Designing a Minibinder for a GCN5-Related N-Acetyltransferase

Our target is a GCN5-related protein N-acetyltransferase from Micrococcales, or possibly one domain of it.

Target sequence: MSVFFAPEPLADHHRVDEFTCGVSSLDDWLKRRALSNATSGASQTFVVADPSDAVVAYYSLSTGSIMRGDLPRGRRHGTPQPVPVLLIGRFAVDVAHHGAGIGRSLLQDALQRCLRLTSQIGFMFVLVHPVNDAADGFWRKYGFVDAPTEQPMLLLPLDQLRRMRLPS

The site lies in loops, comprising target residues M1 through F5, E8, H13, and P51 through D53. It offers hydrophobic side chains, acidic groups and backbone available for hydrogen bonding.

We begin with a helical binder of 81 residues: NKKRKRLKRNLIKLLKMLQKIVLKEGPKPLIELIEFAIKKGINVKDIGDFEKFVDSMTDKQLEELIEYFIKFFEEKQKEKQ

Here is the predicted structure of the unmutated complex.
Amino acid sequence: MSVFFAPEPLADHHRVDEFTCGVSSLDDWLKRRALSNATSGASQTFVVADPSDAVVAYYSLSTGSIMRGDLPRGRRHGTPQPVPVLLIGRFAVDVAHHGAGIGRSLLQDALQRCLRLTSQIGFMFVLVHPVNDAADGFWRKYGFVDAPTEQPMLLLPLDQLRRMRLPS
Amino acid sequence: NKKRKRLKRNLIKLLKMLQKIVLKEGPKPLIELIEFAIKKGINVKDIGDFEKFVDSMTDKQLEELIEYFIKFFEEKQKEKQ
Repeated sequence: MSVFFAPEPLADHHRVDEFTCGVSSLDDWLKRRALSNATSGASQTFVVADPSDAVVAYYSLSTGSIMRGDLPRGRRHGTPQPVPVLLIGRFAVDVAHHGAGIGRSLLQDALQRCLRLTSQIGFMFVLVHPVNDAADGFWRKYGFVDAPTEQPMLLLPLDQLRRMRLPS
Repeated sequence: NKKRKRLKRNLIKLLKMLQKIVLKEGPKPLIELIEFAIKKGINVKDIGDFEKFVDSMTDKQLEELIEYFIKFFEEKQKEKQ
């Protein structure tokens, strides 16, 4: 099946049992935690499904904050402490669909959703924690930049998000 | 009943995807859909109300229209290569 639906909120009818992205913690979280975290409000999960309801890609989204010192020096002036962010906490594509452009489309949806939220909540950056070096190149291609932190952390400034042309 | 619910849900999603294309590119894809639906004996009276439109179909008609859409979007994807 080569048709995939636009990302939508994870629901009970979605089949997650065969999902495998190559990182077991991301597989396990989708299967065991994503729906309950959506119910509790801890995070929201958006999925790409095929016509059989099988999930082939997902990301999670939540609010968060970081310390001003975690920002690049040129970004610190005029920020509150702590700095409000949106966190893309998890981002994964099933191995069967790597290289088919689904990851790009999923990130575009995530960023478009973040952009729509600017009218409802305050945040200054979109934040990711890359899980490995391969994922790192993907985020940088879309304008995410390093934070000066010991733990891997990438930031997309809101002003850059607003300038991006995101397809619908 | 579970299969029918999935078919209706899928077809509504595909109709919404077509609607976005029609808004961007004009009505030709909708005209082609209507022609296909009429050839298959599908009543297109309620096509503007997606819930009513899909509710009016048999399971076989739902499957045929979904297959039409899968082919349509596969061809659209090739044009963008």

On binder helix 1, R6 hydrogen-bonds to the backbone of target P51 and rests against S52 and D53. Binder R9 engages target H13 and D53, N10 meets F5 and P51, K13 meets F5 and E8, and L14 lies against F5. On helix 4, binder I70 touches target V3, and E74 hydrogen-bonds to S2.

Every structure and binding outcome here comes from computation, with nothing measured. Each design carries a mutation made in the best sequence so far, which we call the reference, and is compared with it.

Might the R9→N variant be expected to bind the target more poorly?

Prediction: Yes, poorer binding is expected. In the reference, binder R9 lies against target H13, hydrogen-bonds to it and forms a salt bridge with D53. With asparagine, the binder has no reliable placement on the target. A short, neutral side chain probably lacks the reach and charge for this job, and we keep R9.

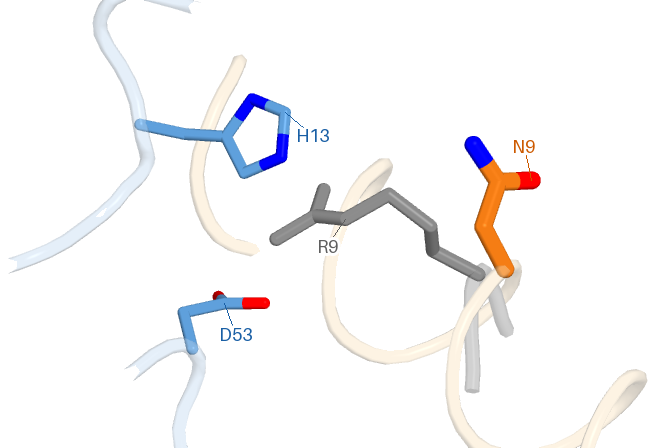
R9→N beside target H13 and D53, with the old side chain in gray, the new one in orange and target residues in blue. These views use one predicted model apiece and draw its polar contacts as dashes; only those that persist from model to model count as bonds in the text.

Would you label I12→K, on helix 1, a gain, a loss or neutral for binding?

Prediction: A large gain. Neither isoleucine nor lysine keeps a steady contact with the target here. The new contacts appear elsewhere, as binder M17 settles against target F5 and binder I70 against P51. A charged residue may suit this position better and subtly alter how the helices sit, but the contacts do not reveal the cause. This design becomes the reference.

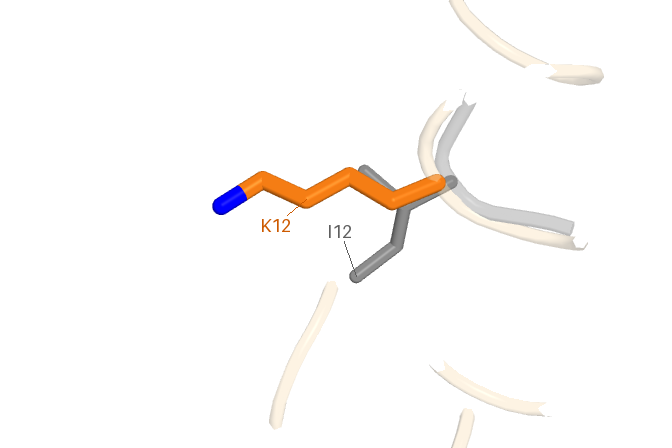
I12→K, with no target residue near enough to be drawn.

Is L14→N harmful or helpful to the complex?

Prediction: Very harmful. Binder L14 presses against the ring of target F5, whereas the asparagine variant yields no dependable model of the complex. A small polar amide is presumably a poor replacement for hydrocarbon beside that ring. The reference stands.

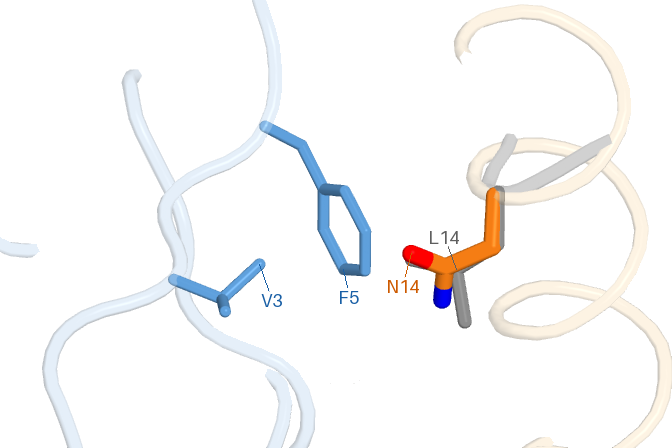
L14→N laid onto the earlier design's pose, with target V3 and F5.

How would binding shift if the binder took on I21→V?

Prediction: It would probably not shift. This helix 1 position has no lasting target contact with either side chain, and valine preserves the branched, hydrophobic character while removing one carbon. Binder I70 loses touch with target V3, at no evident cost. Without a gain, the mutation is not carried forward.

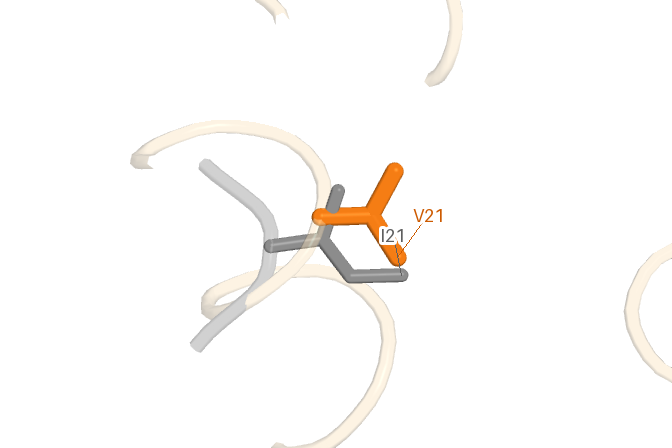
I21→V, with no target residue within drawing range.

Should we expect the N10→F variant to bind more poorly?

Prediction: Yes, much more poorly. Binder N10 nestles against target F5 and P51 and hydrogen-bonds to the P51 backbone. With phenylalanine, the binder's position becomes uncertain. Those hydrophobic neighbors might seem to welcome a ring, but it cannot make the hydrogen bond and may be too bulky for the space. We keep N10.

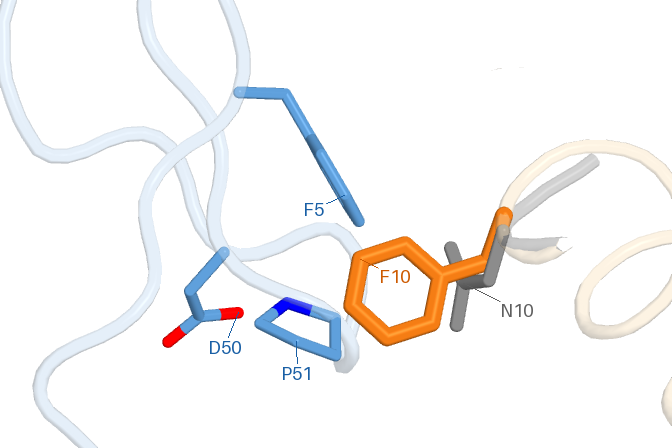
N10→F laid onto the earlier design's pose, with target F5, D50 and P51.

Is R6→Y a gain, a loss or neutral for binding?

Prediction: A large loss. Binder R6 stretches along target S52 and D53 and donates a hydrogen bond to the P51 backbone. The tyrosine variant has no convincing bound arrangement. A rigid, uncharged ring probably cannot follow this loop as flexible arginine does, and R6 stays.

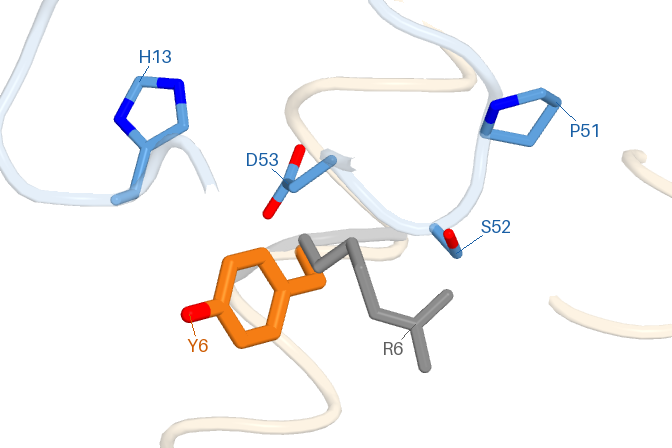
R6→Y laid onto the earlier design's pose, with target H13, P51, S52 and D53.

Does L14→Y harm or help the complex?

Prediction: It harms it. Like leucine, binder Y14 lies against target F5, but binder I70 loses its contacts with target V3 and P51. The tyrosine side chain may be difficult to accommodate without displacing helix 4. The reference is unchanged.

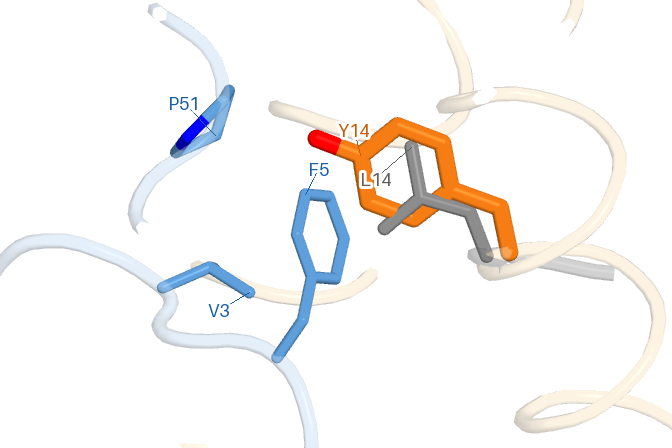
L14→Y beside target V3, F5 and P51.

What would happen to binding if the binder took on R6→K?

Prediction: It would likely weaken. Lysine keeps the positive charge and still rests against target S52 and D53, but the hydrogen bond to the P51 backbone disappears. Charge and length alone seem insufficient, perhaps because arginine's broad guanidinium group places a donor where lysine's amine does not. We retain arginine.

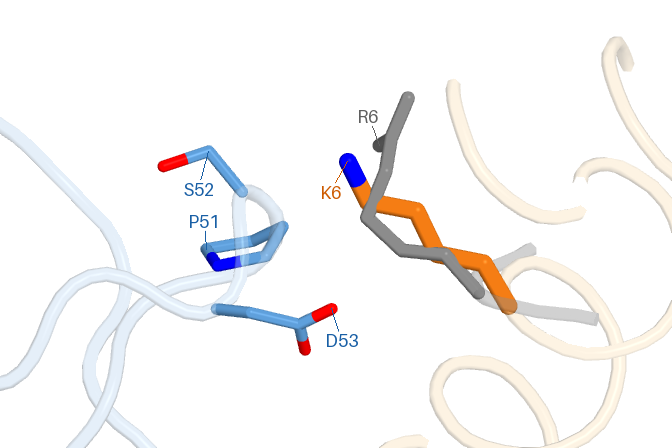
R6→K beside target P51, S52 and D53.

Might the L14→F variant be expected to bind more poorly?

Prediction: No; it should bind better. Where leucine meets only target F5, binder F14 reaches V3 as well. Binder F73 and E74 also come against target V3, while I70 lets go of it. A larger nonpolar side chain appears to fill this patch more completely. Tyrosine differs from it only by a hydroxyl, which suggests that the polar tip is what counts against that ring. This design, carrying K12 and F14, becomes the reference.

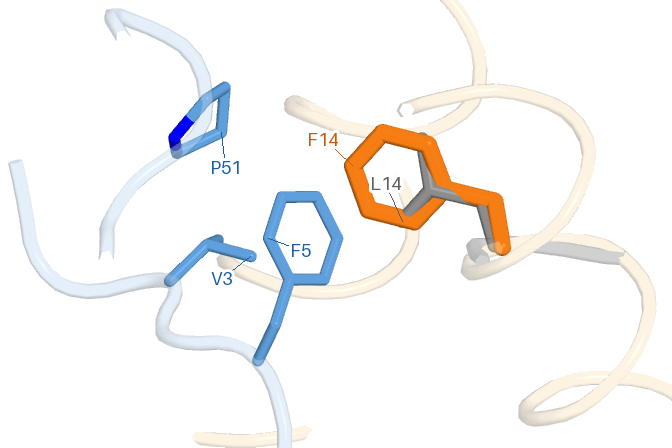
L14→F beside target V3, F5 and P51.

How would you label R6→A: gain, loss or neutral?

Prediction: Loss, and a large one. Alanine only grazes target D53, giving up arginine's hydrogen bond to P51 and its contact with S52. Alanine favors helices, but a methyl group appears far too short to hold this loop. The mutation is dropped.

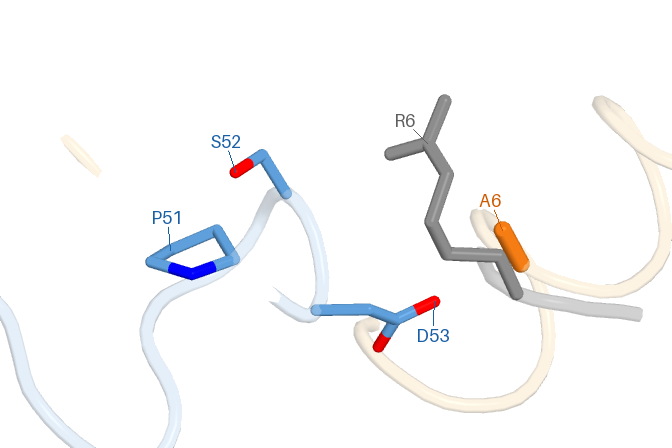
R6→A beside target P51, S52 and D53.

Is N10→Q harmful or helpful to the complex?

Prediction: Strongly harmful. Glutamine preserves asparagine's contacts with target F5 and P51, including the backbone hydrogen bond, while binder R6 slips off target S52. That small difference hardly explains so large an effect. The extra methylene may strain the fit, which would agree with the result for bulky phenylalanine at this position. N10 remains.

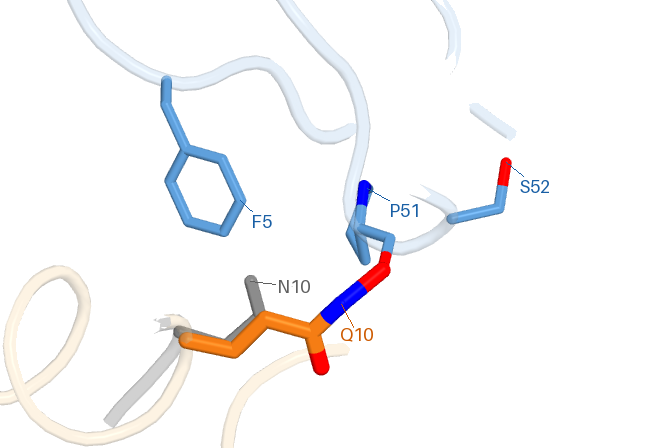
N10→Q beside target F5, P51 and S52.

How would binding shift with R9→K?

Prediction: It would likely weaken. Binder K9 still touches target H13 and forms the salt bridge with D53, but lacks arginine's hydrogen bond to H13. Taken with the asparagine result, this suggests that the position needs a side chain able to pair with the acid and bond to the histidine at once. The reference stands.

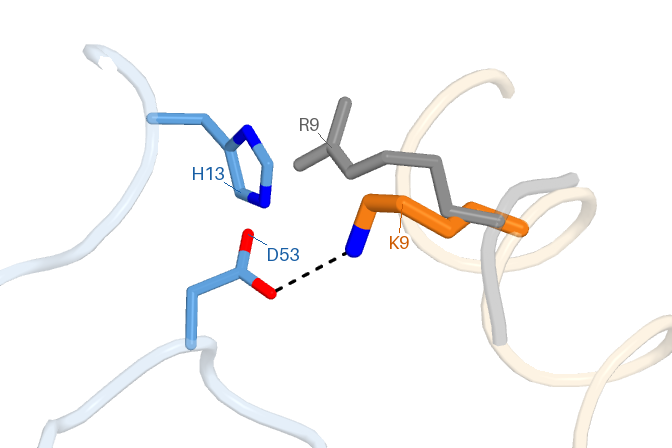
R9→K beside target H13 and D53.

Would you expect the R6→N variant to bind more poorly?

Prediction: Yes, poorer binding is expected. Asparagine keeps the hydrogen bond to the target's P51 backbone and adds one to D53, but loses arginine's close fit along S52 and D53, as well as its charge. Lysine keeps that fit without the backbone bond, so the position appears to need both. We stay with R6.

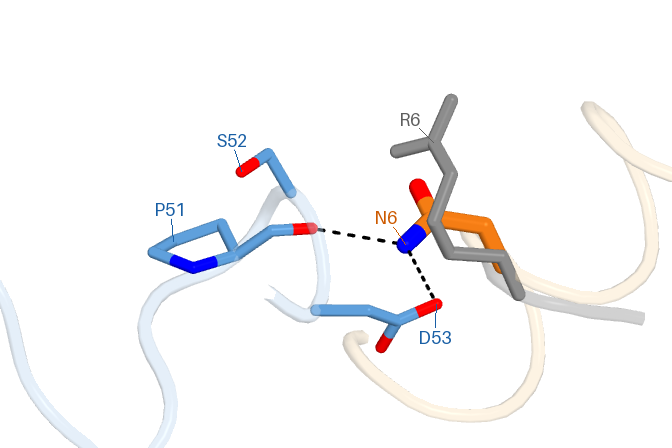
R6→N beside target P51, S52 and D53.

Now that the reference carries F14, is R6→Y a gain, a loss or neutral?

Prediction: Again a large loss. Arginine's hold on target P51, S52 and D53 gives way to a complex that cannot be modelled with confidence. Better hydrophobic packing farther along helix 1 apparently does not compensate, and the reference is kept.

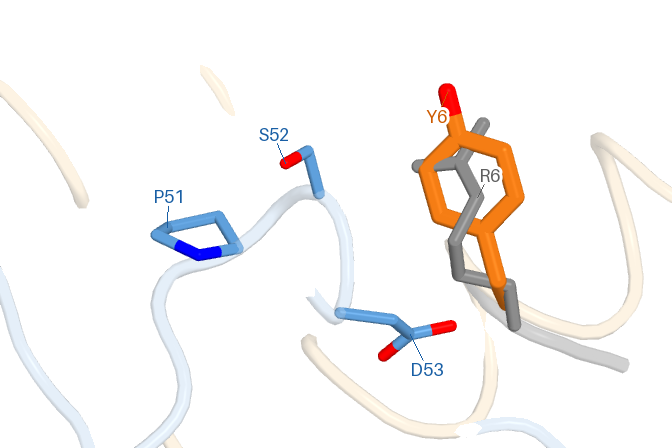
R6→Y beside target P51, S52 and D53.

Does K13→G harm or help the complex?

Prediction: It harms it greatly. Binder K13 lays its hydrocarbon stem against target F5 and pairs its charged tip with target E8. Glycine scarcely brushes F5 and has no salt bridge to offer. It also tends to destabilize helices, so lost contacts and a looser helix 1 may both contribute. We keep K13.

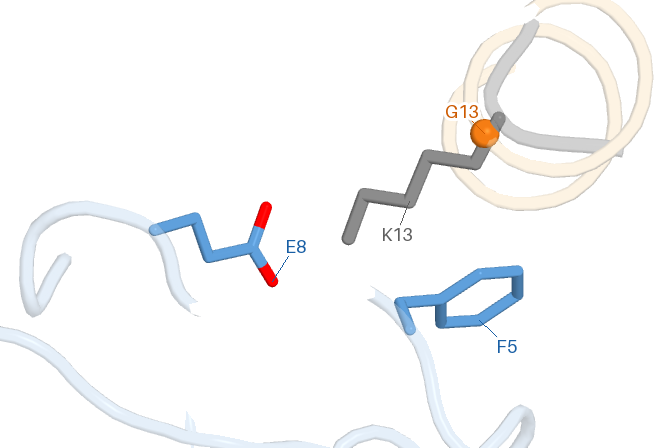
K13→G beside target F5 and E8.

The best design overall combines I12→K and L14→F. It is predicted to bind far better than the starting design, and its interface is modelled with confidence.

Final sequence: NKKRKRLKRNLKKFLKMLQKIVLKEGPKPLIELIEFAIKKGINVKDIGDFEKFVDSMTDKQLEELIEYFIKFFEEKQKEKQ

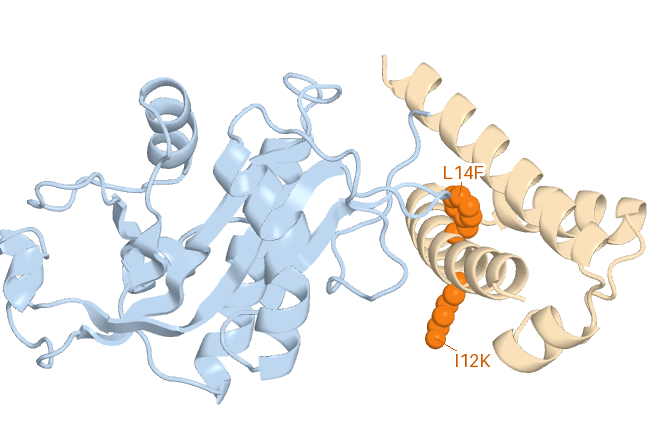
The whole final complex, with the target in pale blue, the binder in pale orange and side chains that differ from the start as orange spheres.

So what does this target want from a binder? The predictions favor an interface carried mainly by helix 1. They favor arginine at binder position 6, to lie along target S52 and D53 while bonding to the P51 backbone, and at position 9, to engage H13 and D53 together. Position 10 calls for asparagine's compact amide against target F5 and P51, and position 13 for a long, positive side chain spanning F5 and E8.

Over target V3 and F5, the predictions favor phenylalanine at binder position 14. Around it, binder M17 covers target F5, I70 meets P51, and F73 and E74 meet V3, although these binder positions are untested by mutation. Away from direct contact, lysine is preferred to isoleucine at position 12.

The changes predicted to cost binding are larger residues at binder position 10, polar groups at 14, glycine at 13, and every replacement tried for the arginines at 6 and 9, even lysine with its matching charge.